A tyrosine sat beside a stretch of leucines, valines and alanines on the helical face of the target, the bacterial RNA-binding protein KhpA. The starting design was a 72-residue minibinder with three helices.

Target sequence: MSDVLELISYIVVNLVDHPEAVQIQKLERDGEEVYRLSVHADDLGQVIGKGGQTARAVRALLQAVGAKRNRYYGFEIAEENQ

Starting binder: NNELKEALEVLYLPKIQGHIATLADAIAKKKEEKGLVADEAEKKRIAQRIFDILLGMKINIVEKLAEEEANQ

Nothing was measured in a laboratory: every structure and every outcome was computed.

At the start, binder helix 2 laid H19, L23 and I27 along the target, while helix 3 covered target L7, Y10 and V65. Each step made replacements in the working design, the best binder up to that point.

The first step, K34->Q, left predicted binding unchanged. This helix 2 lysine had only grazed target V16 and D17, and glutamine made no lasting contact, so there was apparently little to lose.

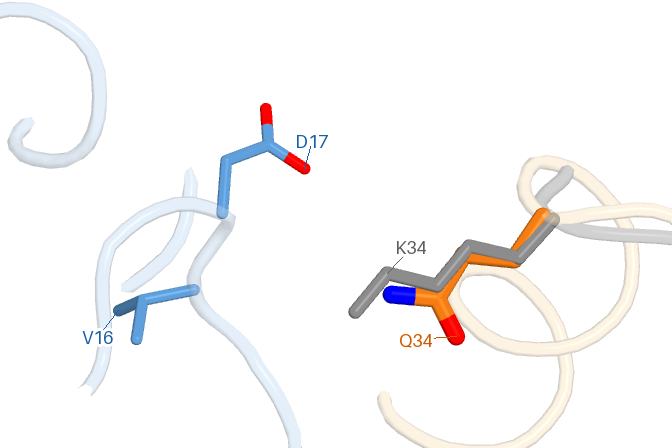
K34->Q near target V16 and D17, with the old side chain gray, the new one orange and target residues blue. Only one of the repeated predictions is pictured each time, with dashes for its possible hydrogen bonds; the discussion ignores those that don't recur across predictions.

K58->A also made no difference to predicted binding. The helix 3 lysine had hydrogen-bonded to the backbone of target A64 and leaned on target K68. Alanine did neither, suggesting that both contacts were dispensable. The starting design stayed in place.

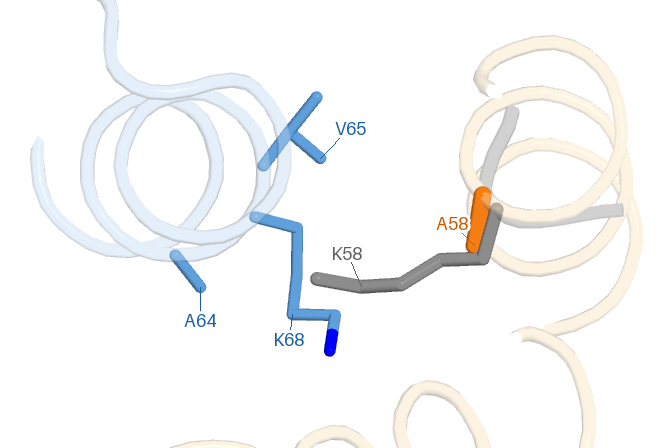
K58->A with target A64, V65 and K68.

Combining D25->E, I50->V and K58->A brought a predicted gain. Position 25 stayed off the target, the smaller valine still rested on target Y10, and alanine brushed target V65. These contacts did not explain the gain, and no single replacement could be credited. All three entered the working design.

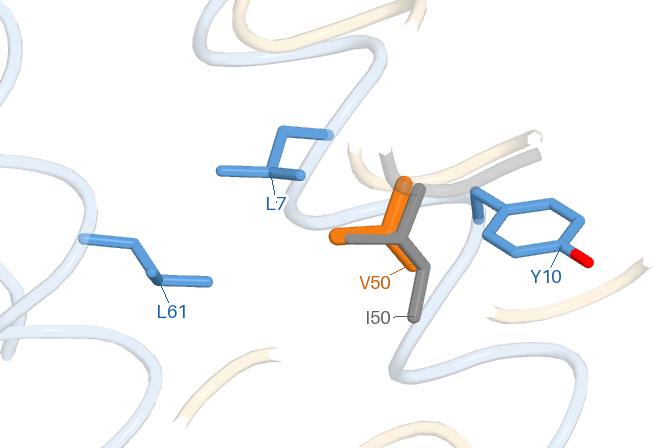
I50->V with target L7, Y10 and L61.

K34->Q, tried on this new background, was predicted to impair binding. Glutamine kept only a faint touch on target D17, and binder L23 lost its packing against target V58. A replacement that is neutral in one design need not be neutral in another.

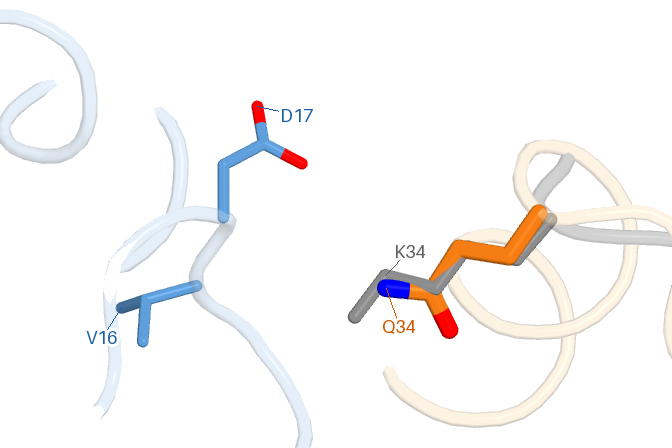
K34->Q beside target V16 and D17.

With L54->I, predicted affinity was lower. From helix 3, leucine had reached target L7, L61 and V65, whereas isoleucine missed V65. The two are equally large, but isoleucine branches nearer the backbone, and that shape probably fitted less well.

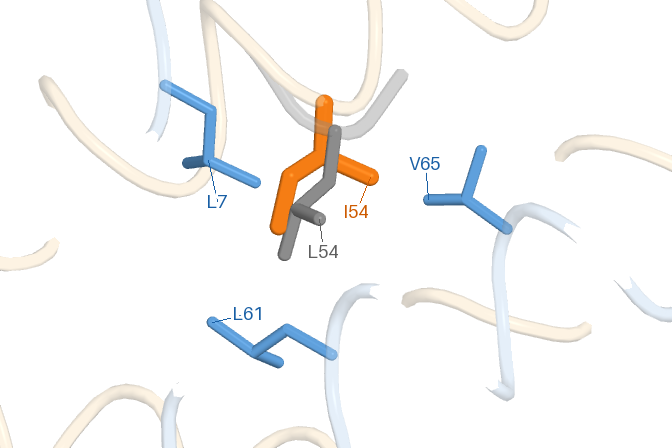
L54->I with target L7, L61 and V65.

H19->V, K30->R and K34->L together caused a large predicted loss. Locally, helix 2 looked fine: valine kept the histidine's partners, leucine grazed target D17, and arginine retained the D17 salt bridge while adding a hydrogen bond to the backbone of target L15. However, binder I20 came off target L61, and binder L23 off target T54 and V58. That lost packing may have outweighed the new bond.

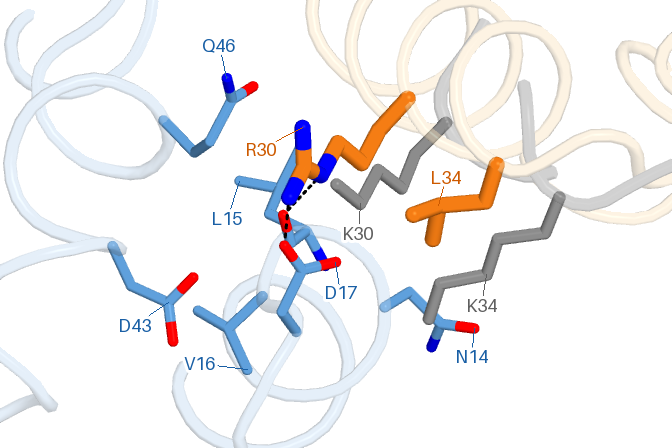
K30->R and K34->L near target L15, V16, D17 and Q46.

I46->N, in helix 3, was predicted to improve binding and was kept. Isoleucine had skimmed target Y10, and asparagine had no stable partner, so the benefit was probably indirect. Binder V10, T22 and L54 gained packing on target K68, A57 and Y10, respectively, although other contacts went, including the salt bridge from binder R49 to target E6.

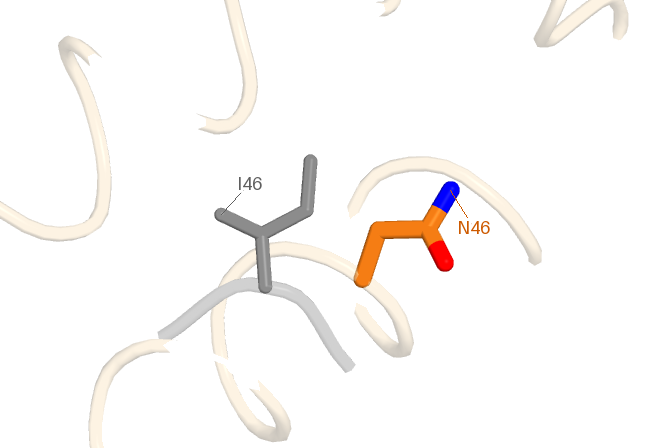
I46->N, with the old binder overlaid on the new pose.

After E69->Q, predicted binding was unchanged. Near the end of helix 3, a salt bridge to target R69 gave way to hydrogen bonds with that arginine and its backbone, seemingly an even trade. The working design kept glutamate.

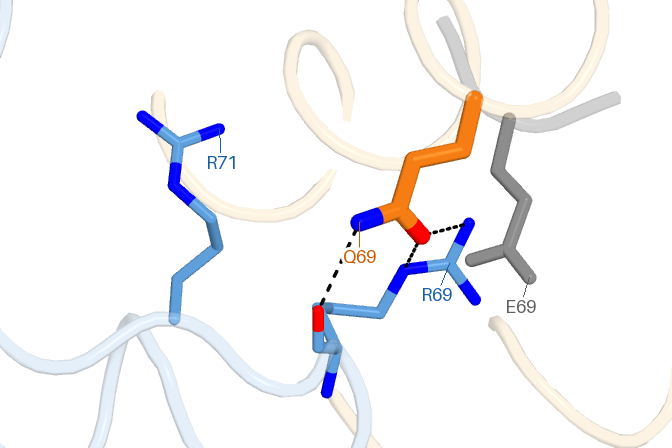
E69->Q with target R69 and R71.

K34->E, I61->M and E69->Q together produced neither a predicted gain nor a loss, and were not adopted. Methionine covered the same patch that isoleucine now occupied, target D3, V4, L7 and V65, as suits a flexible hydrophobic side chain. Glutamine repeated its hydrogen bonds, and the new glutamate put a like charge near target D17 at no evident net cost.

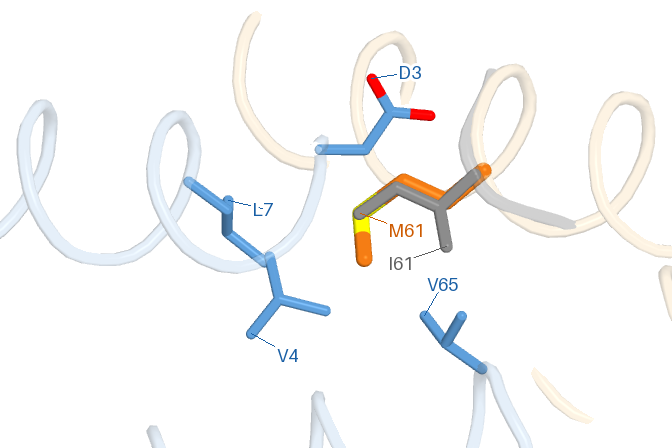
I61->M with target D3, V4, L7 and V65.

The step combining I20->M, L54->A and I61->A sharply reduced predicted binding. Binder I20 had rested on target L61, binder L54 on target Y10 and I11, and binder I61 on the patch around target L7. The variant could not be placed reliably, so its contacts were unknown. Trimming two large hydrophobic side chains plausibly hollowed out the interface, though methionine may have contributed.

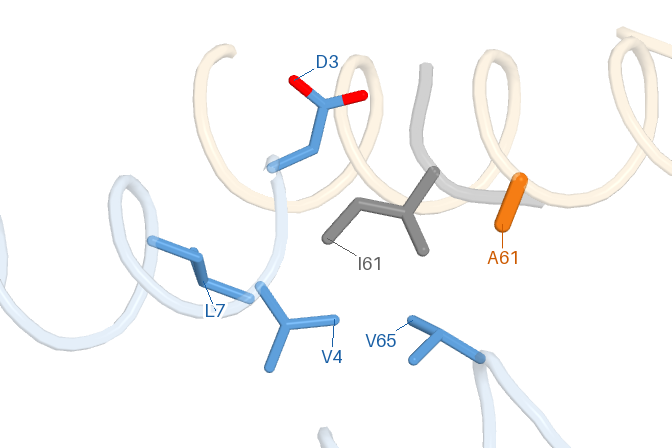
I61->A, overlaid on the earlier pose, with target D3, V4, L7 and V65.

With L11->F, I61->A and L65->G, predicted affinity was far lower. Phenylalanine on helix 1 pressed more fully on target L61, A64 and V65. But alanine let go of target V4, L7 and V65, glycine gave up the packing on target R69, R71 and Y73, and binder E69 lost its salt bridge. The added bulk apparently could not compensate, and glycine may also have loosened helix 3.

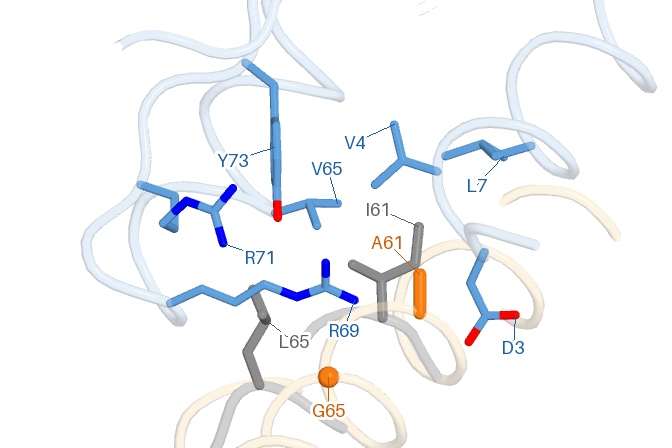
I61->A and L65->G with target D3, V4, L7, V65, R69, R71 and Y73.

L11->T alone gave a predicted loss. Leucine had lightly touched target L61, A64 and V65, while the shorter, more polar threonine held none of them. Binder V10 and H19 also lost packing, so the leucine may have helped seat the surrounding structure.

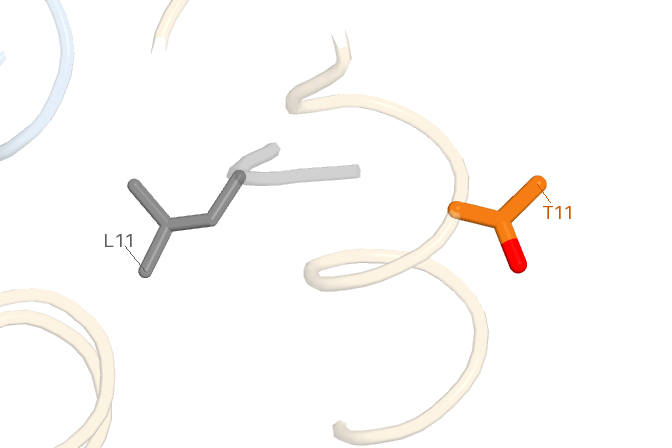
L11->T, with the old binder superimposed on the new pose.

H19->L, L54->W and M57->Y were predicted to impair binding severely. Histidine had lain on target A57 and A60, leucine on target Y10 and I11, and methionine on target E6, L7 and Y10. No trustworthy arrangement emerged for the variant. Crowding two aromatic side chains around Y10 was a possible cause, but none of the replacements was tested alone.

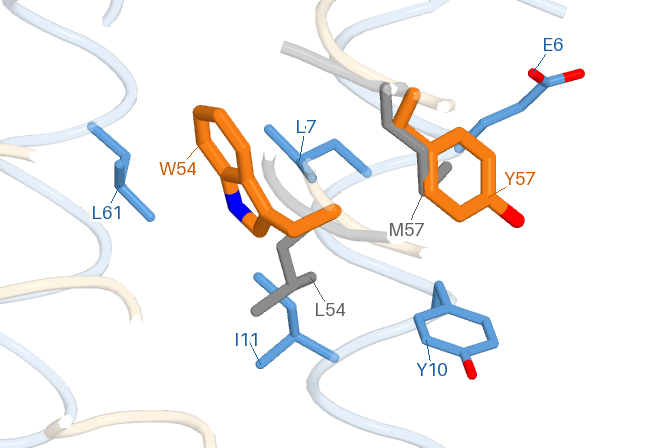
M57->Y and L54->W with target E6, L7, Y10, I11 and L61.

A58->Q lowered predicted affinity. Glutamine leaned on target V65, which alanine had merely brushed, but the binder shifted. Salt bridges formed to target K68 while binder L54 left target Y10 and I11, probably a poor exchange. Size alone was an unlikely explanation, since lysine had matched alanine here in the starting design.

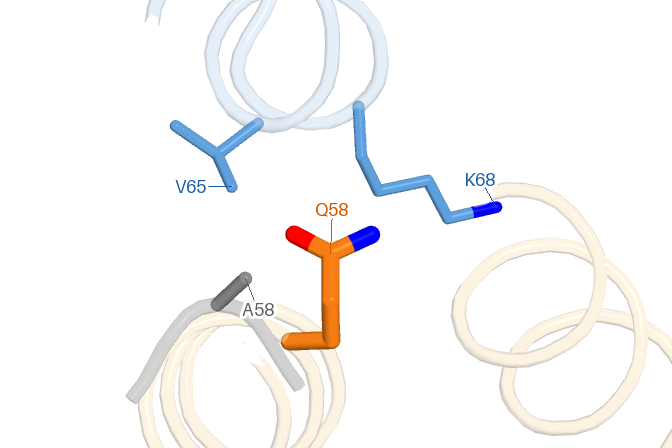
A58->Q near target V65 and K68, with the old binder overlaid on the new pose.

N60->Q, L65->Q and E69->A led to a large predicted loss. Position 60 lost its hydrogen bond to target D3, position 65 its packing on target R69, R71 and Y73, and position 69 its salt bridge. The binder also moved, suggesting that this end of helix 3 had helped hold it in place.

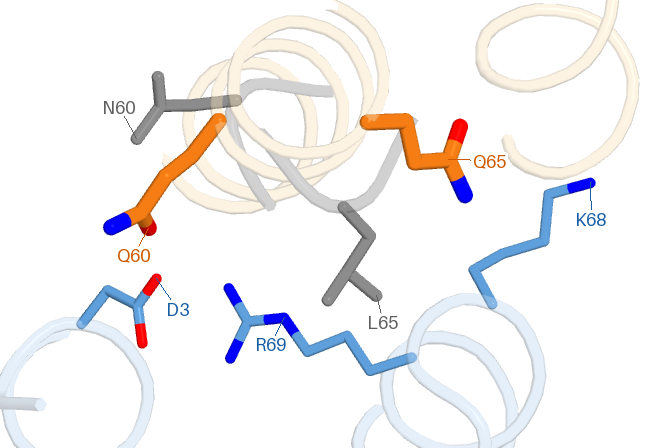
L65->Q and N60->Q near target D3, K68 and R69, with the old binder overlaid on the new pose.

E33->W, I53->W and A66->F left predicted binding where it was, and were not kept. Tryptophan at 33 found no steady partner, tryptophan at 53 lay on target Y10 as isoleucine had, and phenylalanine made fuller contact with target R69. These positions seemed to accept bulk without rewarding it.

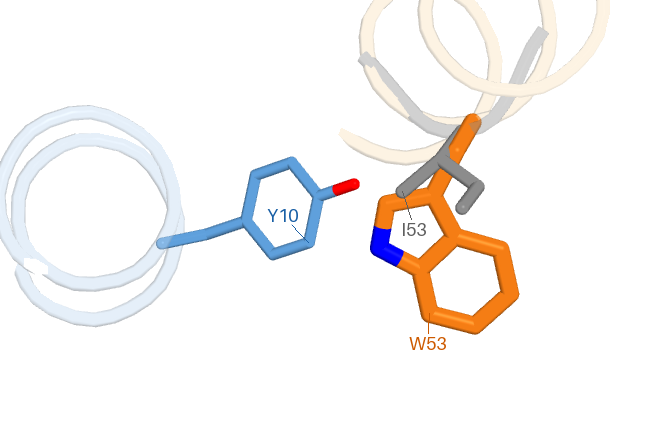
I53->W beside target Y10.

With E69->Y, predicted affinity held level, and glutamate again stayed. Tyrosine lay against target R69 without a salt bridge, while binder L65 lost its contact with that arginine. As with glutamine, the charge at this position appeared optional.

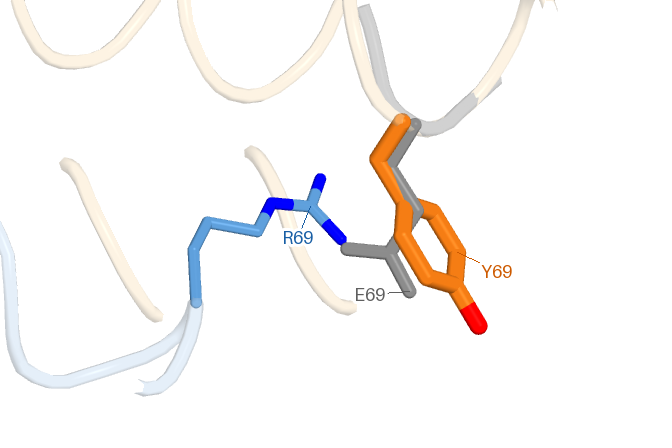
E69->Y beside target R69.

E3->G, K29->E and A41->E improved predicted binding and were carried forward. Glycine, in the binder's opening loop, just reached target R69, and binder V10 gained packing on target A67. Positions 29 and 41 had no stable target contact before or after. Altered flexibility or overall charge may have helped, but the contacts did not settle the cause.

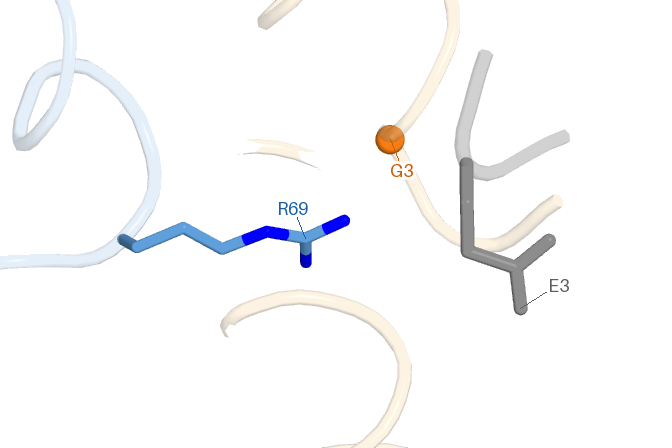
E3->G near target R69, with the old binder overlaid on the new pose.

That working design was the best overall, with predicted binding greatly improved over the start. It carried E3->G, D25->E, K29->E, A41->E, I46->N, I50->V and K58->A.

Final binder: NNGLKEALEVLYLPKIQGHIATLAEAIAEKKEEKGLVADEEEKKRNAQRVFDILLGMAINIVEKLAEEEANQ

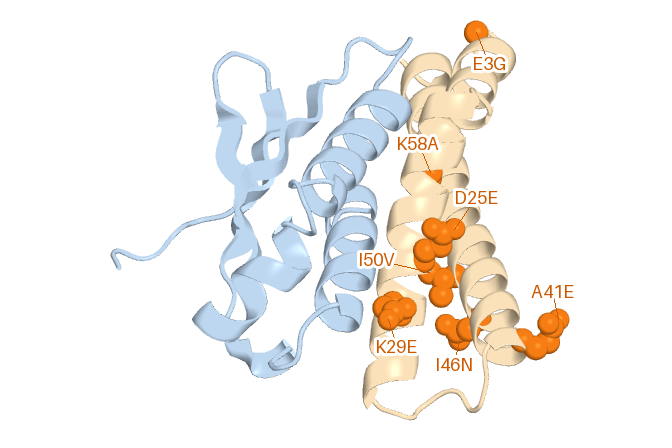
The final complex, with the target pale blue, the binder pale orange and side chains that differ from the start as orange spheres.

Against KhpA, the predictions favored a broad hydrophobic face of well-fitted side chains. On binder helix 3, that meant leucine at 54 and methionine at 57 around target Y10, isoleucine or methionine at 61 against target V4, L7 and V65, and leucine at 65 against target R69, R71 and Y73. Binder H19, I20, L23 and I27 extended the face along helix 2, supported by V10 and L11 on helix 1. Of these, only positions 11 and 54 were tested singly, and both did better with leucine.

Charged binder residues lined the rim, with K30, K64, E68 and E69 pairing with target D17, D3, R71 and R69, respectively, although glutamine or tyrosine served about as well at 69. The predictions disfavored combinations that shrank the central hydrophobic side chains, made them polar or crowded aromatics into positions 54 and 57, as well as new polar contacts bought at the expense of packing. They favored preserving that core and varying the positions around it.